User: What chemical problem does this site on a helix-turn-helix transcriptional regulator from the Terrabacteria group pose for an antibody Fv?

Target: MTLNLNVEYLREILNTRGWSERQFALKTGLSSSTVSRILNKKRGVGAKTLLAIREALKDIPLEKLFFIN

Starting Fv: VH: QVQLVQSGAEVKETGESLNISCKVSGNSFTDYYLSWVRQMPGNGLEWMGRIYLGNSDTNYRPSFQGHVTISADKSTSTAYLQWRSLKASDTAMYYCARPPPGAGKGNILSRAMVIWGQGTMVTVSS VL: EIVMTQSPLTLPVTPGAPASISCRSSQSLLREDEVEALDWYLQKPGQSPQLLIYLVALQFSGVPDRFSGSGSGTDFTLKISRVEAEDVGVYYCMQNDENVDFGQGTRLEIK

Modelled complex:
């Protein structure tokens, strides 16, 4: 299943929290290259990335962050 | 609340046709996938296929392709499972199932089976 | 078609004890830049099935925290940390991609 990140919505959340891309990488434990890939609308999100984002953003419903084709 | 209400139990003979229904109430009809699931007596669940109610695009499990037809009628908010010629092996409980409210096409739960009909028992004798 | 094989087929459990159900797929559900579409359902006696877990490990809304899912590739597990009488029923794993394939079911019984 290809899971796509709602990048525009994620950027709104990061802006609201005052988090840079680097701070987001630190909060999720994702590499900078992974963060850049997902924020530039590269292909789908893998299971490790999904769980990392869920853990960093527990208060955000997953259905607002992700969608499928 | 969203409800899926299925047509009543059927007792049929081999070679007869059958059309069973699943009426959706309490929510918009067209934005959702709807699945049909078979359960033969004493056996497990078997997915038969799904329809996207918005345009009637249908996916079948290959073993059911050509044996059953899944369709929908927007004007009555009703999905159908149809046989042109029943077999004794069609004896089973049949469920329709749908995603939760808000989980339309594109949602991460859009393929989930959360709201279930009560089931339709179909008995086919030789 | 993907064959989903569950183990055990019958699982008698003492109330309060943990339970573990295995599900294996005939081919890997893991693809590059994808998530495994592996779900768990419970069918209680005389009832329609209910969703417990989706995408391997995500609990559906309202499902008790004692239910957890894990696994990757071809090997998946549903765990119940403390079995209660209301947990009796048949548990199904299901691969839920373009096609849908159920496991054969695991009957959980109180002994």
């Amino acid at each position: 299943m290809t899971l796509n990140l709602n990048v525009e919505y994620l950027r709104e959340i990061l802006n609201t929290r005052g988090w840079s891309e680097r701070q987001f990488a630190l909060k999720t434990g994702l590499s900078s290259s992974t963060v850049s890939r997902i924020l530039n609308k590269k292909r789908g999100v893998g299971a490790k990335t999904l769980l990392a984002i869920r853990e960093a953003l527990k208060d955000i419903p997953l259905e607002k962050l992700f969608f499928i084709n | 609340q969203v409800q899926l209400v299925q047509s009543g139990a059927e007792v049929k003979e081999t070679g007869e046709s059958l059309n069973i229904s699943c009426k959706v109430s309490g929510n918009s009809f067209t934005d959702y996938y709807l699945s049909w699931v078979r359960q033969m007596p004493g056996n497990g669940l078997e997915w038969m296929g799904r329809i996207y109610l918005g345009n009637s695009d249908t996916n079948y499990r290959p073993s059911f392709q050509g044996h059953v037809t899944i369709s929908a009628d927007k004007s009555t908010s009703t999905a159908y499972l149809q046989w042109r010629s029943l077999k004794a092996s069609d004896t089973a409980m049949y469920y329709c199932a749908r995603p939760p409210p808000g989980a339309g096409k594109g949602n991460i739960l859009s393929r989930a089976m959360v709201i279930w009909g009560q089931g339709t028992m179909v008995t086919v004798s030789s | 078609e993907i064959v989903m094989t569950q183990s055990p087929l019958t699982l008698p459990v003492t109330p309060g004890a943990p339970a573990s159900i295995s599900c294996r797929s005939s081919q890997s559900l893991l693809r590059e830049d994808e998530v495994e579409a592996l779900d768990w359902y419970l069918q209680k006696p005389g009832q329609s099935p209910q969703l417990l877990i989706y995408l391997v490990a995500l609990q559906f809304s309202g499902v008790p925290d004692r239910f957890s899912g894990s696994g990757s590739g071809t090997d998946f597990t549903l765990k119940i940390s403390r079995v209660e009488a209301e947990d009796v029923g048949v548990y199904y794993c299901m691969q839920n991609d373009e096609n849908v394939d159920f496991g054969q079911g695991t009957r959980l019984e109180i002994k």

Advisor: The antibody must cover hydrophobic side chains spread over helices and loops while accommodating the charges and exposed backbone among them. Structures and binding changes here are computed rather than measured, reflecting how a prediction model rates each variant's interface.

H: and L: mark the heavy and light chains, target residues have no prefix, and numbering is sequential along each chain. Initially, CDR-L1 lies against the target's N-terminus and the stretch from R43 to L50, while CDR-L2 reaches M1, R54 and L62. In CDR-H3, H:I108 rests on L62, E63 and F66, and H:G106 shares a backbone hydrogen bond with I68.

User: L:D33 in CDR-L1 sits against R43 and G44. What does L:D33Q do?

Advisor: Predicted binding is essentially unchanged, so the parent sequence stays. Glutamine trades that packing for a hydrogen bond to the G44 backbone, apparently an even exchange.

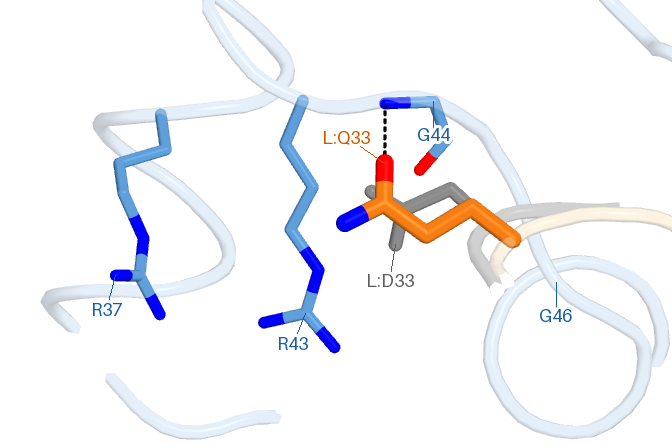
L:D33Q near R37, R43, G44 and G46, with the old side chain gray, the new one orange and target residues blue. Throughout, dashed lines are the polar contacts of just the one model drawn; the text counts only contacts that most of the models share.

User: H:A112 in CDR-H3 has no stable contact with the target. What about H:A112L?

Advisor: This substitution is expected to enhance affinity, and it enters the parent sequence. Leucine makes no lasting contact either, but H:I108 now reaches F67. The larger side chain may help indirectly by supporting the loop's shape.

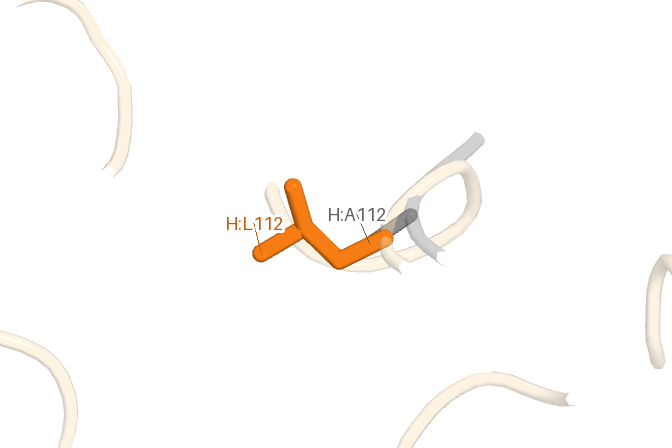
H:A112L, with no target residue close enough to draw.

User: In the same loop, H:P101 has no regular target partner, and H:N107 grazes E63 and I68. How does H:P101D with H:N107G fare?

Advisor: Predicted affinity decreases, and the pair is dropped. H:D101 finds no partner, H:G107 brushes only I68, and H:I108 gains L3 but loses F67. Added charge or a looser backbone could be responsible, but the two substitutions cannot be separated.

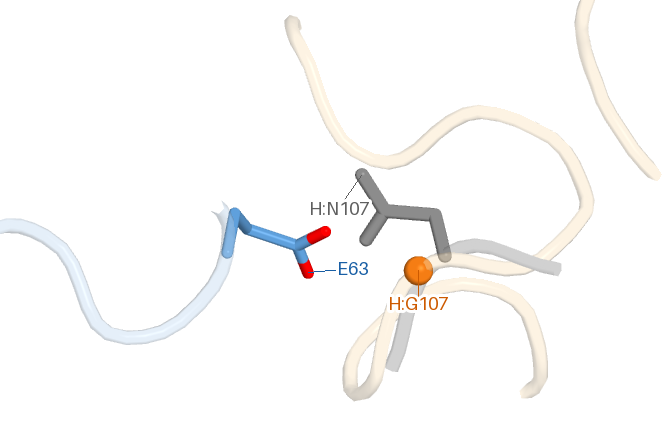
H:N107G beside E63.

User: And H:P101N with H:N107S, replacing the same noncontacting proline and lightly touching asparagine?

Advisor: This variant is predicted to bind more tightly and becomes the parent sequence. H:N101 makes no persistent contact, and H:S107 still only grazes E63 and I68. The gains lie elsewhere: H:I108 adds L3, H:L109 settles against E63, and L:L55 regains its initial contact with M1. Since both pairs remove the proline, the replacements evidently matter. These neutral polar residues may seat the loop better, though neither earns the credit alone.

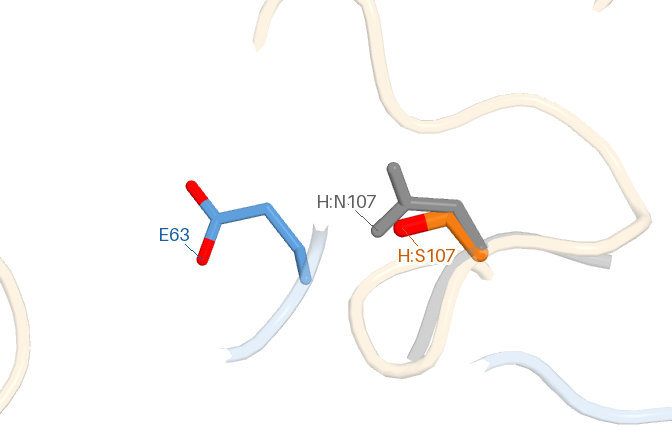
H:N107S beside E63.

User: With L:L55 in CDR-L2 resting on M1, what happens with L:L55F?

Advisor: Predicted binding is reduced, so leucine stays. Phenylalanine touches both M1 and L3, and L:D33 picks up packing against R43. Those added contacts do not explain the decline, though the rigid ring may fit the N-terminus less comfortably.

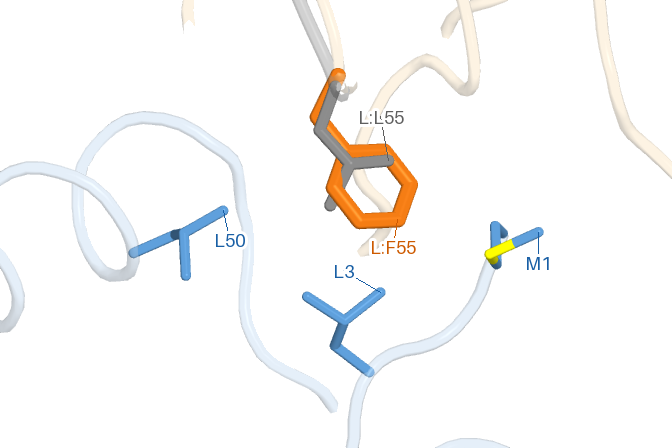
L:L55F with M1, L3 and L50.

User: Nearby, L:A57 lacks any consistent target contact. How does L:A57S compare?

Advisor: It scores above the parent sequence and is carried forward. Serine just reaches L51, and L:D33 gains packing against R43. So light a touch hardly accounts for the result; the hydroxyl might instead influence how CDR-L2 sits at the interface's edge.

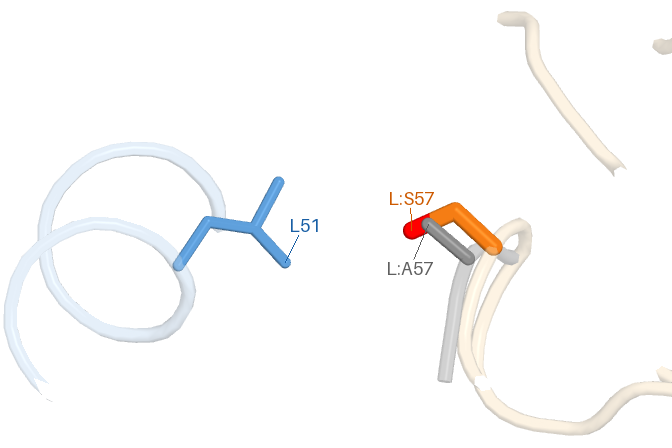
L:A57S beside L51.

User: H:L34 in CDR-H1 also has no stable target contact. What does H:L34I change?

Advisor: Predicted affinity stays about level, and the parent sequence is retained. Isoleucine does not engage the target either, consistent with a conservative exchange outside the contact surface.

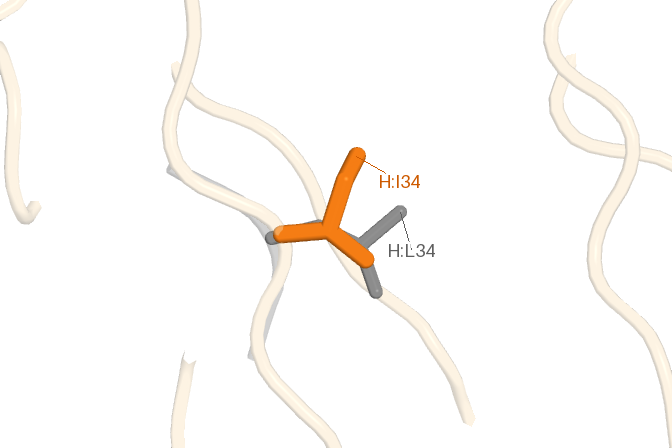
H:L34I, with no target residue within drawing range.

User: H:L109 in CDR-H3 lies against E63. What follows from H:L109G?

Advisor: Predicted affinity decreases sharply, and the variant is set aside. Glycine loses that contact, H:I108 loses E63 and F67, and L:L58 loses L62. Removing the side chain and freeing the backbone probably unsettles the loop, with effects that reach the light chain.

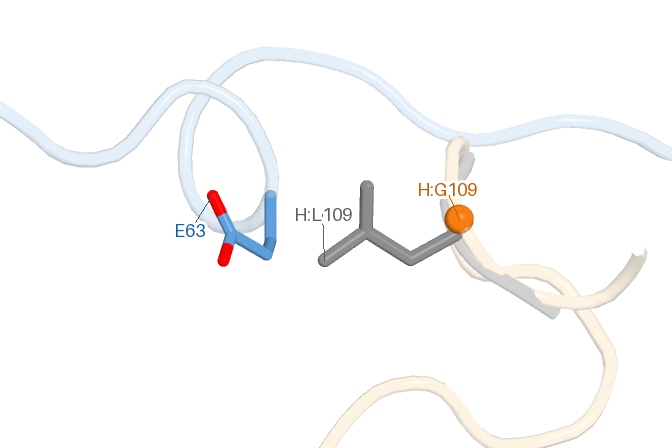
H:L109G beside E63.

User: Its neighbor H:S110 only skims I68. What about H:S110E?

Advisor: The variant is predicted to bind far more weakly, so serine remains. Glutamate holds no contact with the target, and L:D33 no longer lies against R43. The small local loss does not explain so large an effect. A longer, negatively charged side chain may disturb the loop or the way the Fv approaches.

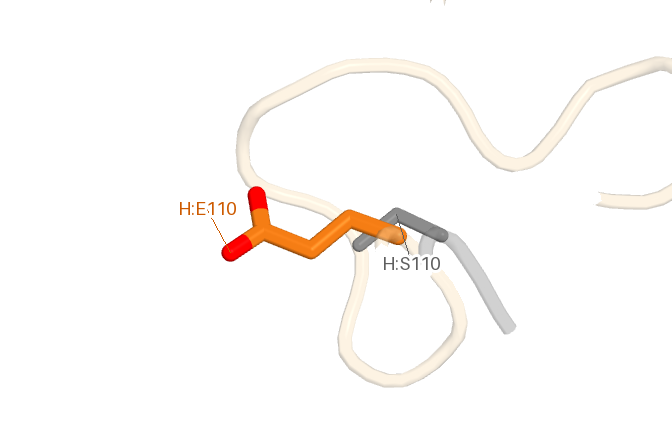
H:S110E, with the old binder laid onto the new pose and no target residue near enough to draw.

User: Returning to H:L109 and its contact with E63, how does H:L109Q do?

Advisor: It is expected to reduce affinity, though less than glycine does, and is not kept. Glutamine only brushes E63, and H:I108 loses L3. Together, the two substitutions suggest that leucine's nonpolar bulk helps position H:I108, a job that a polar side chain does only partly.

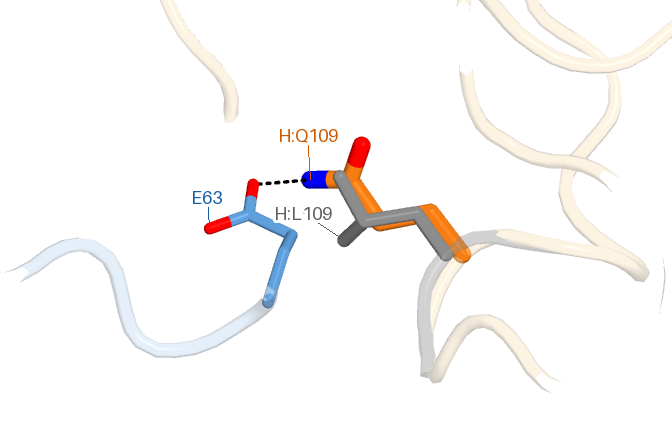
H:L109Q beside E63.

User: L:E34 lies against M1 and T2, hydrogen bonding to T2 and the M1 backbone, while L:L58 touches R54 and L62. What does L:E34L with L:L58I do?

Advisor: Predicted binding is greatly reduced, and neither is adopted. Both new residues keep their packing partners, but L:L34 lacks the hydrogen bonds, and L:D33 loses its packing against R43 and G44. Losing a polar anchor at the N-terminus is a plausible cause, although isoleucine's different branching may contribute.

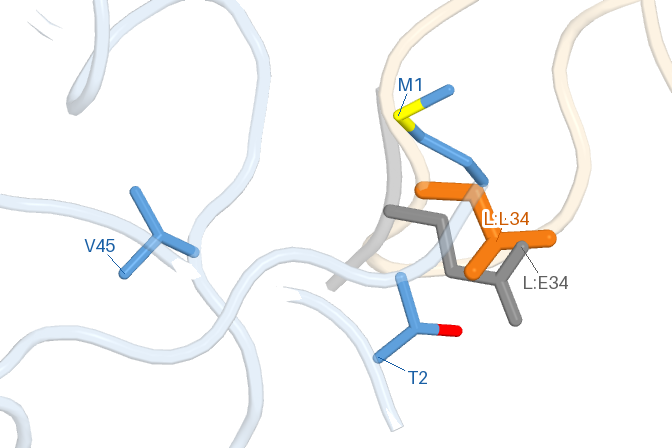
L:E34L with M1, T2 and V45.

User: In the current parent sequence, L:D33 contacts R43 and G44 and forms a salt bridge with R43. What about L:D33L?

Advisor: This variant scores far below the parent sequence, so aspartate stays. Leucine still leans on R43 but gives up the salt bridge and G44. Because neutral glutamine is tolerated in the starting sequence, the need may be for a polar interaction with this target loop, whether through charge or hydrogen bonding.

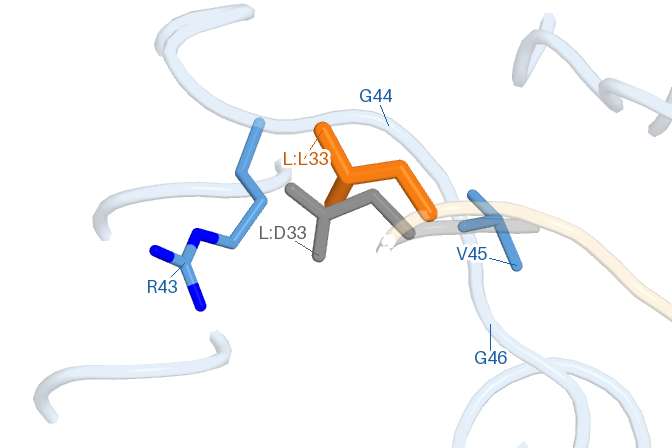
L:D33L with R43, G44, V45 and G46.

User: L:L58 in CDR-L2 meets the helical residues R54 and L62. How does L:L58Y fare?

Advisor: Predicted affinity decreases, and leucine is retained. Tyrosine keeps both partners and adds L50, so the contacts alone offer no explanation. Its ring or hydroxyl may be awkward to accommodate against these helices.

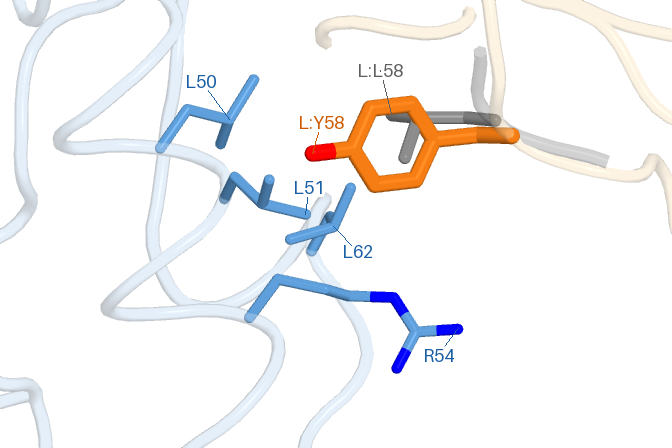
L:L58Y with L50, L51, R54 and L62.

User: L:R31 in CDR-L1 has no lasting target contact, and L:L55 now only grazes M1, L3 and L50. What happens with L:R31S plus L:L55I?

Advisor: The pair is expected to reduce affinity and is left out. L:S31 stays unengaged and L:I55 rests on M1, but L:E34 loses its hydrogen bond to the M1 backbone and its packing against T2. Either substitution could disturb that anchor, one from within CDR-L1 and the other by changing the fit around M1.

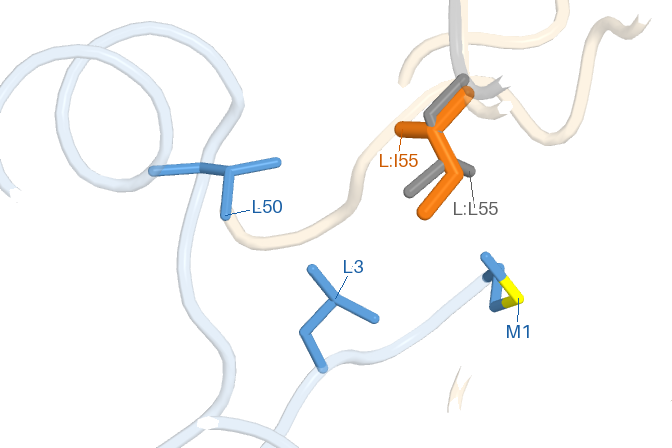
L:L55I with M1, L3 and L50.

User: L:V35 shares a backbone hydrogen bond with M1 and nestles among L3, G46, A47 and L50. What does L:V35F do?

Advisor: Predicted binding is much reduced, and valine stays. The model cannot place this variant reliably on the target, so its contacts are unknown. The likeliest inference is that a hollow suited to valine has no room for a phenyl ring.

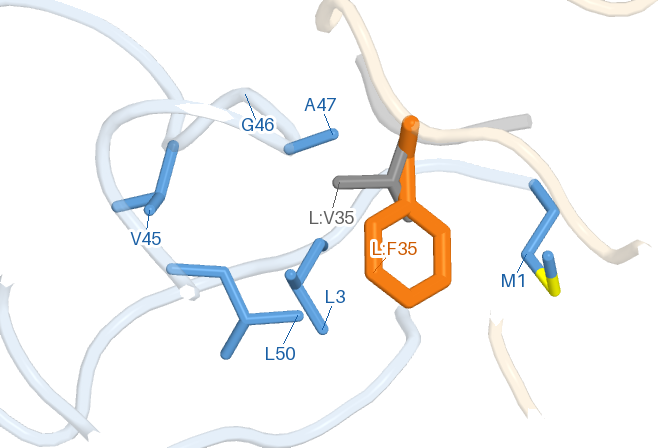
L:V35F with M1, L3, G46, A47 and L50.

User: Which design comes out best overall?

Advisor: It carries H:P101N, H:N107S, H:A112L and L:A57S: VH: QVQLVQSGAEVKETGESLNISCKVSGNSFTDYYLSWVRQMPGNGLEWMGRIYLGNSDTNYRPSFQGHVTISADKSTSTAYLQWRSLKASDTAMYYCARPPNGAGKGSILSRLMVIWGQGTMVTVSS VL: EIVMTQSPLTLPVTPGAPASISCRSSQSLLREDEVEALDWYLQKPGQSPQLLIYLVSLQFSGVPDRFSGSGSGTDFTLKISRVEAEDVGVYYCMQNDENVDFGQGTRLEIK

It is predicted to bind far more tightly than the starting Fv, with a confidently modelled interface. None of the substituted residues is itself a major contact, so they probably act through their surroundings. Compared with the start, H:I108 adds L3 and F67, H:L109 meets E63, H:R111 rests on I68, and both L:E32 and L:D33 form salt bridges with R43.

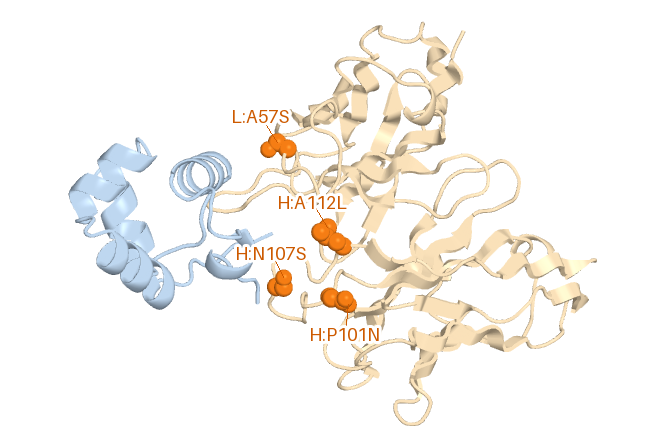
The whole final complex, with the target pale blue, the binder pale orange and side chains that differ from the start as orange spheres.

User: What does this target want from a binder?

Advisor: The predictions favor aliphatic side chains on its hydrophobic surface: a compact valine at L:35 among L3, G46, A47 and L50, and isoleucine at H:108 across L3, L62, E63, F66 and F67, backed by leucine at H:109. The case for H:I108, like that for the H:G106 backbone bond to I68, rests on modelled contacts alone. Leucine is also preferred over the alternatives tried at L:55 and L:58.

Around that core, they favor polar partners: aspartate or glutamine at L:33 for the R43 and G44 loop, and probably glutamate at L:34 for M1 and T2. In supporting positions, they favor leucine at H:112, serine at L:57, and H:N101 together with H:S107.

They disfavor aromatic rings at L:35, L:55 and L:58, even where a ring adds contacts. They also argue against replacing the polar CDR-L1 contacts with leucine, putting glycine or glutamine at H:109, pairing H:D101 with H:G107, and introducing glutamate at H:110.